# Editing an antibody Fv against a methyltransferase DNA-binding domain

The target is a methylated-DNA-[protein]-cysteine S-methyltransferase DNA binding domain-containing protein from Katanobacteria, possibly represented here by a single domain. The site spans its N-terminal segment, two helical stretches and nearby loops, mixing aromatic side chains with charges of both signs.

Target sequence: MEAQTSFKDRVLEEVRKIPKGSVAGYGQIALFAGKPRGAREVGWVLNRWGDDGVTPWWRIINAKGYISIKHNEISALEQKRLLENDGIEVGEDFSVPKIYFI

Starting Fv, heavy-chain and light-chain variable domains: VH: QVQLVQSGAEVKKPGASVKVSCKAFGYTFTSNEIHWVRQAPGQGLEWVGWIKPFSGRTNYAQKFQGRVTMTRDTSISTAYMELSRLRSDDTAVYYCARIPGVNSENVIWGQGTMVTVSS VL: DIQMTQSPSSVSASVGDRVTIACRASESIPFVFNWYQQRPGKAPQLLIYAASSLASGVPSRFSGSGSGTDFTLTINSLQPEDFATYYCQQDGETSVTFGGGTKLEIK

Backbone model:
Amino acid sequence: MEAQTSFKDRVLEEVRKIPKGSVAGYGQIALFAGKPRGAREVGWVLNRWGDDGVTPWWRIINAKGYISIKHNEISALEQKRLLENDGIEVGEDFSVPKIYFI
Amino acid sequence: QVQLVQSGAEVKKPGASVKVSCKAFGYTFTSNEIHWVRQAPGQGLEWVGWIKPFSGRTNYAQKFQGRVTMTRDTSISTAYMELSRLRSDDTAVYYCARIPGVNSENVIWGQGTMVTVSS
Amino acid sequence: DIQMTQSPSSVSASVGDRVTIACRASESIPFVFNWYQQRPGKAPQLLIYAASSLASGVPSRFSGSGSGTDFTLTINSLQPEDFATYYCQQDGETSVTFGGGTKLEIK
């Protein structure tokens, strides 16, 4: 019997679907991954397992449209730089305009 | 079959270093972190740290900071743990493992590597 | 680092007994809490994941409960194969921690 796809795996898969130039909210990804109230868990998954070389973890921001402080070692400045490299305008207050949301 | 296979037992003197290898089979090596966990004879499990094979990024338990180095060679799907300035209380079985994440039962333990440190 | 205090450190029990093992964390455990069984000379084996979910192939006499800082493993109607050492384990934002272990011995 094949093992079930984990929440971790589902989160990473949904984030990989976000195209360059777009962002999504933590709660939005949690819903798509099958745990509608799991926004905090999405943040933890991305902080811990997002650096796998294929998952664009920087495209996830909070529901208010801001880069939030990640759990652990990922800095807001690093995420801003990655989003700007995607062509997304990021304010000095770490805001991301709603027009970039999927 | 998914498995982790470790290098053989080591006998070392105090002050030396040891490097244990852990080769992954049956899954994409870079997709999951590798943890190192040790167990002294008759004692409990003690987390040493993890390495993320894709980036090479590591996280070490505070107790081992400055004495442990974790590396990997992705071309041969192998993780390494090197422990330096060995002392007798480093005598233990050292395991490499994939341990479960959020809401997951996916787990693999290596067979363990006995490292004996004695004068 | 989060500290995990596991109690009791050992317990002597008979086949058919009910045993409860506790694990208390120094901080709330938000996402990952597991229980392992370890037989002598063997690597640990996953028993409970996500605090209360049975791993595949684990008998229903095992159950896990708890959240936050207080977690419990219960074994109902002990069998001879259950005499082993049990460990709790958390995986948090910065570190992984195991409890000190509970050795379950036959009376």

Numbering is sequential along each chain and follows no antibody scheme. All structures and binding outcomes here are computed, and none is measured. Each design is built on, and compared with, the best so far, called the parent sequence.

## 1. Light-chain p.Val32Met and p.Asp91Met

Methionine replaces both Val32 in CDR-L1 and Asp91 in CDR-L3. The starting Fv cannot be placed reliably on the target, so neither residue has assignable contacts. Following these edits, the complex is predicted to be less stable. Its placement is also uncertain, and the two effects cannot be separated.

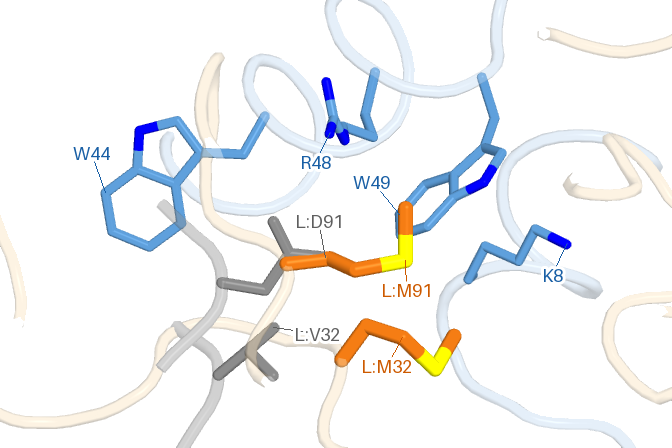
Light-chain p.Val32Met and p.Asp91Met with target Lys8, Trp44, Arg48 and Trp49, showing old side chains in gray, new ones in orange and target residues in blue. These views use one predicted model apiece and draw its polar contacts as dashes; a bond that most other predictions lack is treated as absent in the text.

## 2. Heavy-chain p.Glu33Asp

Glu33 in CDR-H1, whose partners are undefined, loses one methylene but keeps its charge. The computed call: worse. No dependable pose emerges, but the result suggests that negative charge alone cannot stand in for glutamate.

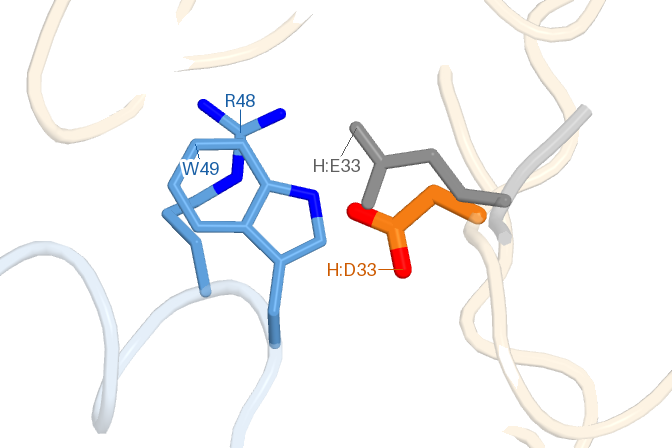
Heavy-chain p.Glu33Asp with target Arg48 and Trp49.

## 3. Heavy-chain p.Asn32Tyr

The neighbouring Asn32, also without established contacts, trades a small amide for a phenol ring. Benchmarked against the parent sequence, this variant ranks lower for predicted binding. The modelled complex is too uncertain to explain why.

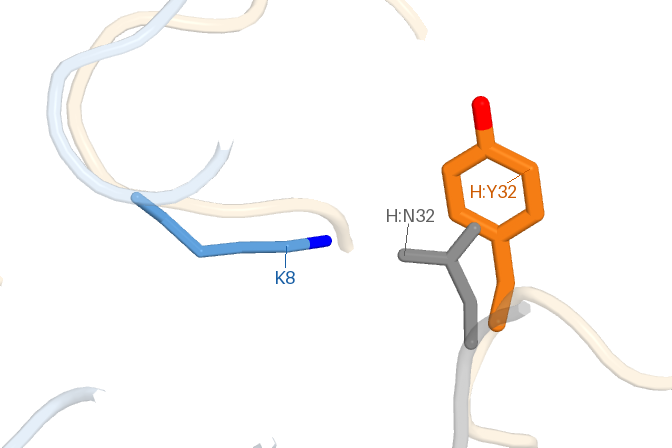
Heavy-chain p.Asn32Tyr with target Lys8.

## 4. Heavy-chain p.Glu33Ser

Serine removes the charge and most of the length of Glu33 while keeping the position polar. As long as this edit is included, the binder is expected to underperform the parent sequence. Contacts are unresolved before and after, but a small hydroxyl group appears to be an inadequate substitute.

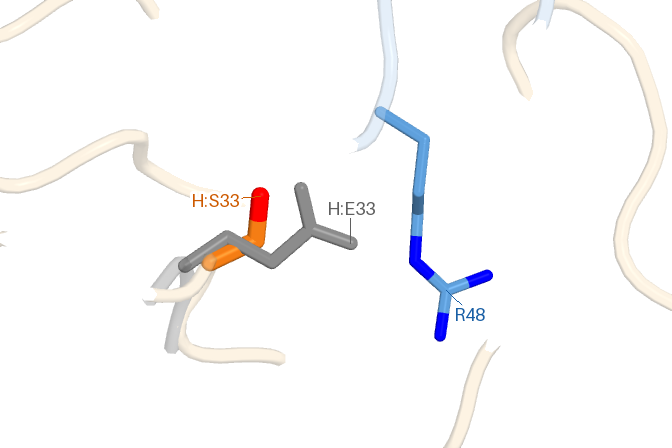
Heavy-chain p.Glu33Ser with target Arg48, the old binder superimposed on the new pose.

## 5. Heavy-chain p.Glu33Val

The same glutamate becomes valine, which is branched and nonpolar. Following this edit, the modelled complex is less stable. There is no trustworthy geometry to show whether lost charge, shorter reach or branching is responsible.

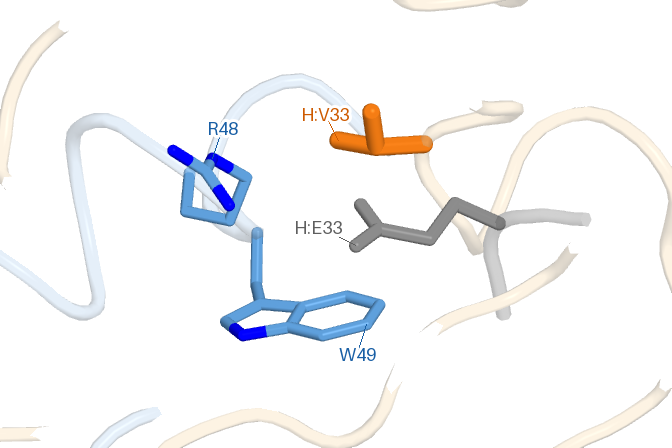
Heavy-chain p.Glu33Val with target Arg48 and Trp49.

## 6. Heavy-chain p.Glu33Tyr

Tyrosine gives position 33 a long aromatic side chain that can hydrogen-bond but is normally uncharged. The predicted call: worse. The pose stays unsettled, though the series suggests that glutamate's length and charge matter together.

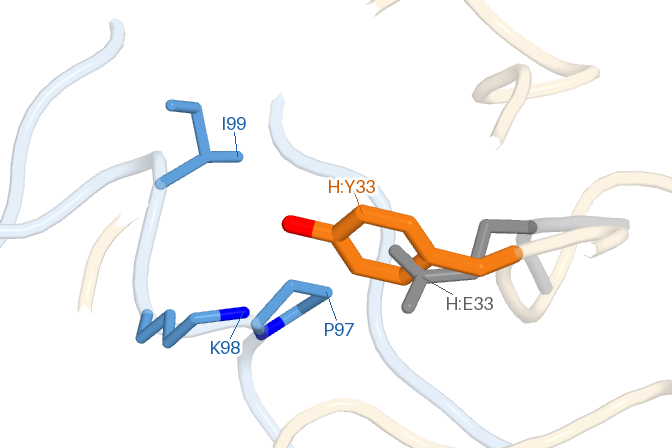
Heavy-chain p.Glu33Tyr with target Pro97, Lys98 and Ile99, the old binder overlaid on the new pose.

## 7. Heavy-chain p.Trp50Glu and light-chain p.Phe31Leu

Two aromatic residues with no assignable partners are replaced, Trp50 in CDR-H2 by an acid and Phe31 in CDR-L1 by an aliphatic side chain. Against the parent sequence, the variant ranks lower for computed binding. It has no reliable pose, and either edit could account for the decline.

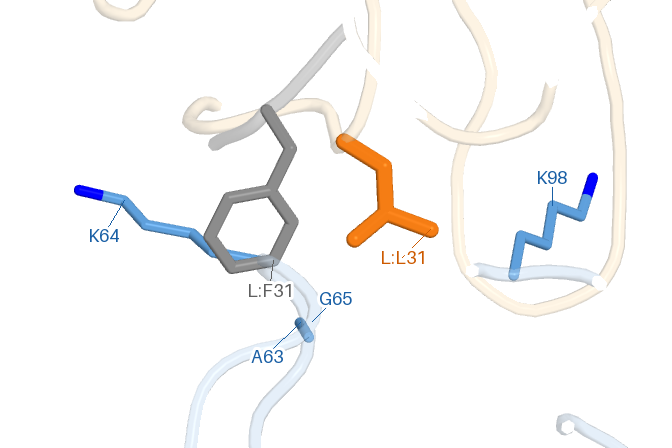
Light-chain p.Phe31Leu with target Ala63, Lys64, Gly65 and Lys98, the old binder superimposed on the new pose.

## 8. Heavy-chain p.Ser55Arg and light-chain p.Val32Thr

Ser55 in CDR-H2 becomes long and positively charged, while Val32 in CDR-L1 becomes polar at a similar size. Their original contacts are unknown. With both edits included, the binder is predicted to fall short of the parent sequence. The uncertain structure offers no explanation.

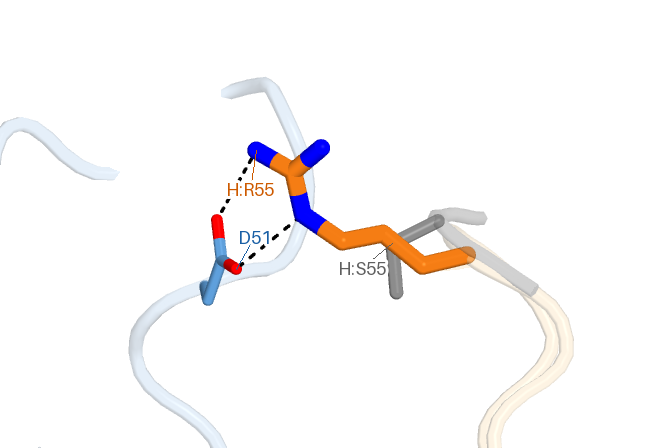
Heavy-chain p.Ser55Arg with target Asp51.

## 9. Light-chain p.Asp91His

Asp91, still without defined partners, exchanges its carboxylate for an imidazole. Following this edit, the complex is computed to be less stable. No new contacts can be assigned, but this single edit suggests a preference for aspartate, consistent with design 1. The starting Fv remains the parent sequence.

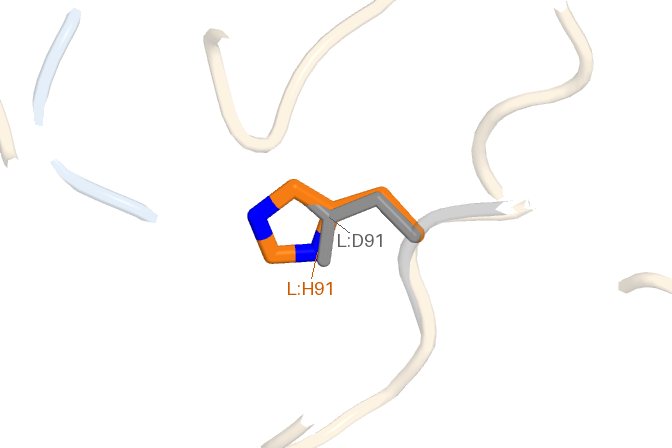
Light-chain p.Asp91His, with the old binder overlaid on the new pose and no target residue near enough to draw.

## 10. Heavy-chain p.Ser31Arg and p.Asn103Asp

Ser31 in CDR-H1 gains length and positive charge, and Asn103 in CDR-H3 becomes an acid of nearly the same shape. Neither has established contacts beforehand. The computed call: better, and both edits are carried forward.

The Fv now adopts an interpretable pose. The backbone of heavy-chain Arg31 hydrogen-bonds to target Lys8, while heavy-chain Asp103 rests against target Phe7 and hydrogen-bonds to its backbone. Phe7 lies at the start of a helix, where exposed backbone NH groups often welcome a carboxylate. That may help anchor CDR-H3, although neither edit can take the credit alone.

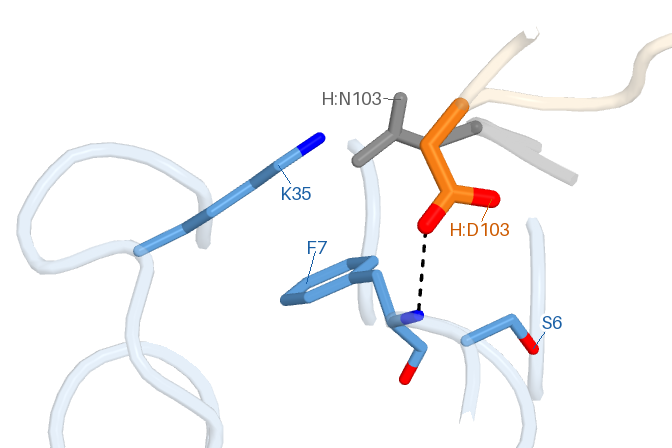
Heavy-chain p.Asn103Asp with target Ser6, Phe7 and Lys35.

## 11. Heavy-chain p.Tyr27Asn and p.Glu33Phe

Both edits fall in CDR-H1. In the parent sequence, Tyr27 only grazes target Glu2, whereas Glu33 forms a salt bridge with target Arg48 and lies against target Trp49. Benchmarked against that parent, the variant ranks far lower for predicted binding and is set aside.

The defined pose disappears. Phenylalanine cannot form the salt bridge, making its loss a plausible cause. This fits the earlier edits at position 33, since serine, valine and tyrosine lack the charge and aspartate may lack the reach. A contribution from p.Tyr27Asn cannot be excluded.

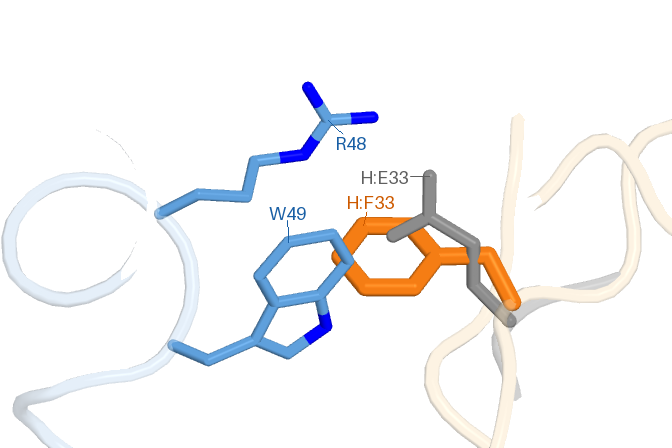
Heavy-chain p.Glu33Phe with target Arg48 and Trp49, the variant superimposed on the earlier design's pose.

## 12. Heavy-chain p.Arg31Ser and p.Ile99Gly

Arg31, whose backbone bonds to target Lys8, reverts to serine. Ile99 in CDR-H3, which makes no persistent target contact, becomes glycine. As long as this pair is included, the binder is expected to underperform the parent sequence, so neither edit is kept.

Ser31 just brushes target Asp52, Gly99 has no steady partner, and the pose shifts. Heavy-chain Lys52 now meets target Asp51, heavy-chain Arg57 hydrogen-bonds to the backbone of target Asn47, and the backbone of light-chain Gly92 bonds to target Arg48. In exchange, heavy-chain Glu33 and Val102 lose their packing against target Trp49 and Trp44, respectively, and heavy-chain Arg98 loses its salt bridge with target Glu2. The gains apparently do not repay the losses. Glycine may loosen CDR-H3, or the reversion may release CDR-H1.

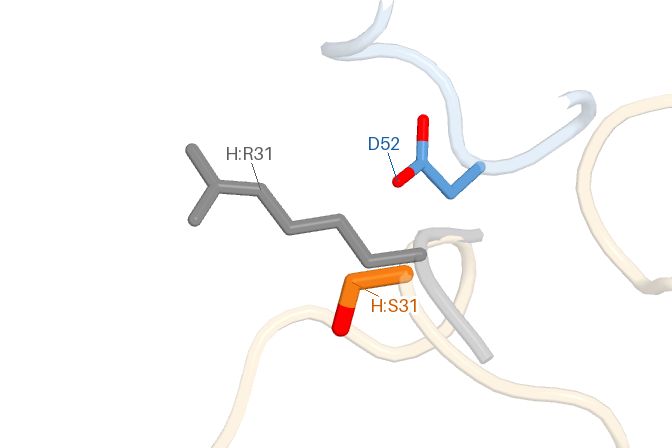
Heavy-chain p.Arg31Ser with target Asp52, the old binder overlaid on the new pose.

## 13. Heavy-chain p.Phe54Asn

Phe54 in CDR-H2, whose ring lies against target Asp52, becomes a small polar amide. Following this edit, the complex is predicted to be more stable, and the design becomes the parent sequence.

Asn54 makes only glancing contact with target Trp49 and Asp52. Elsewhere, heavy-chain Tyr27 takes over packing against target Glu2 from heavy-chain Asn106. No new bond at position 54 explains the gain. One possibility is that withdrawing a hydrophobic ring leaves the target's carboxylate better solvated.

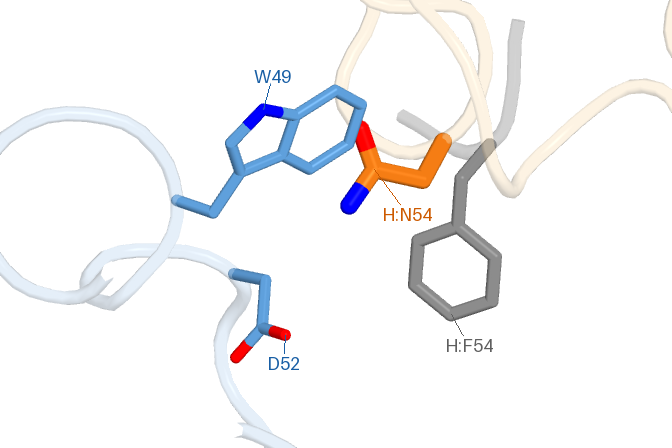
Heavy-chain p.Phe54Asn with target Trp49 and Asp52.

## 14. Light-chain p.Phe31Val

Phe31 in CDR-L1 sits against target Arg40, Glu41 and Trp44, along one face of a helix. Valine keeps the position hydrophobic with less bulk. The predicted call: better, and the edit is retained.

Val31 touches the same residues. In addition, the backbone of light-chain Asp91 gains a hydrogen bond to target Trp44, and heavy-chain Asp103 gains one to the backbone of target Lys8. The compact side chain may let both chains settle more favorably. Leucine here was part of a poorer result in design 7, but it came with heavy-chain p.Trp50Glu on a different parent, so it does not test size cleanly.

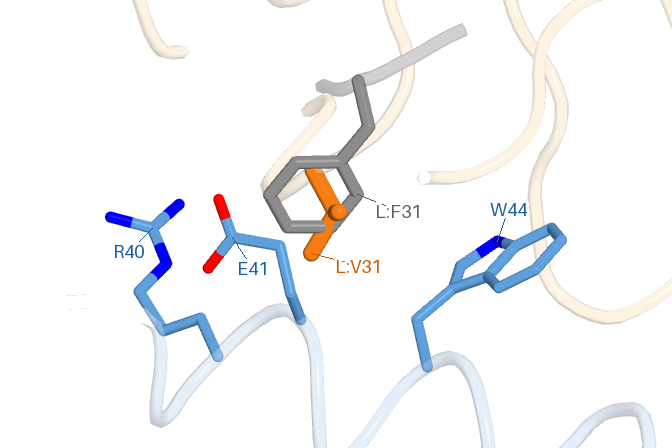
Light-chain p.Phe31Val with target Arg40, Glu41 and Trp44.

## 15. Heavy-chain p.Val102Gly

Val102 in CDR-H3 nestles among target Phe7, Glu41 and Trp44, and its backbone hydrogen-bonds to target Lys35. Glycine removes its side chain. Compared with the parent sequence, the variant ranks far lower for modelled binding and is dropped.

Gly102 retains only a faint contact with target Trp44. Neighbouring heavy-chain Asp103 loses its packing against target Ser6 and its bond to the Phe7 backbone, and heavy-chain Tyr27 no longer packs against target Glu2. A new hydrogen bond from the light-chain Gly92 backbone to target Trp44 does not compensate. Valine probably both fills the space between the aromatic rings and steadies the loop that presents Asp103.

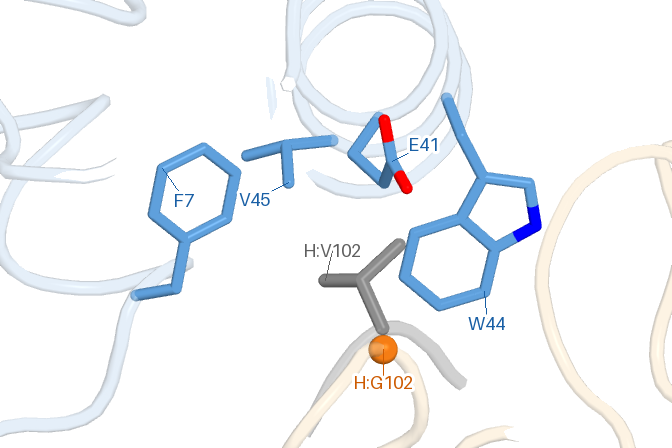
Heavy-chain p.Val102Gly with target Phe7, Glu41, Trp44 and Val45.

## Final sequence

Design 14 is the best overall, carrying heavy-chain p.Ser31Arg, p.Phe54Asn and p.Asn103Asp with light-chain p.Phe31Val. Its predicted binding is far better than that of the starting Fv, though confidence in the modelled interface is only moderate.

Final Fv: VH: QVQLVQSGAEVKKPGASVKVSCKAFGYTFTRNEIHWVRQAPGQGLEWVGWIKPNSGRTNYAQKFQGRVTMTRDTSISTAYMELSRLRSDDTAVYYCARIPGVDSENVIWGQGTMVTVSS VL: DIQMTQSPSSVSASVGDRVTIACRASESIPVVFNWYQQRPGKAPQLLIYAASSLASGVPSRFSGSGSGTDFTLTINSLQPEDFATYYCQQDGETSVTFGGGTKLEIK

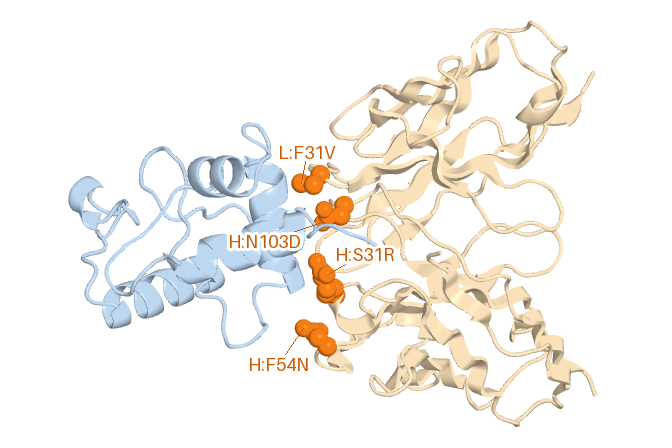
The whole final complex, with the target in pale blue, the binder in pale orange and side chains that differ from the start as orange spheres.

## What this target wants from a binder

The predictions favor compact hydrophobic side chains around target Trp44. Valine suits both heavy-chain 102, where it also reaches target Phe7, and light-chain 31. They also favor well-placed acids: heavy-chain Glu33 and light-chain Asp91 both form salt bridges with target Arg48 in the final model, while heavy-chain Asp103 engages the backbone of target Phe7 and Lys8.

Basic heavy-chain residues meet the target's acids, with Arg31 pairing with Asp9, Lys52 and Arg57 with Asp51, and Arg98 with Glu2. Heavy-chain Trp50 lies against target Arg48. These roles, like that of Asp103, are not isolated by single edits.

The predictions argue against replacing heavy-chain Glu33, even with aspartate, removing the acid at light-chain 91, or stripping heavy-chain 102 to glycine. They also disfavor phenylalanine at heavy-chain 54 and light-chain 31, preferring a small amide beside the target's acidic loop and a small hydrophobic side chain against its helix.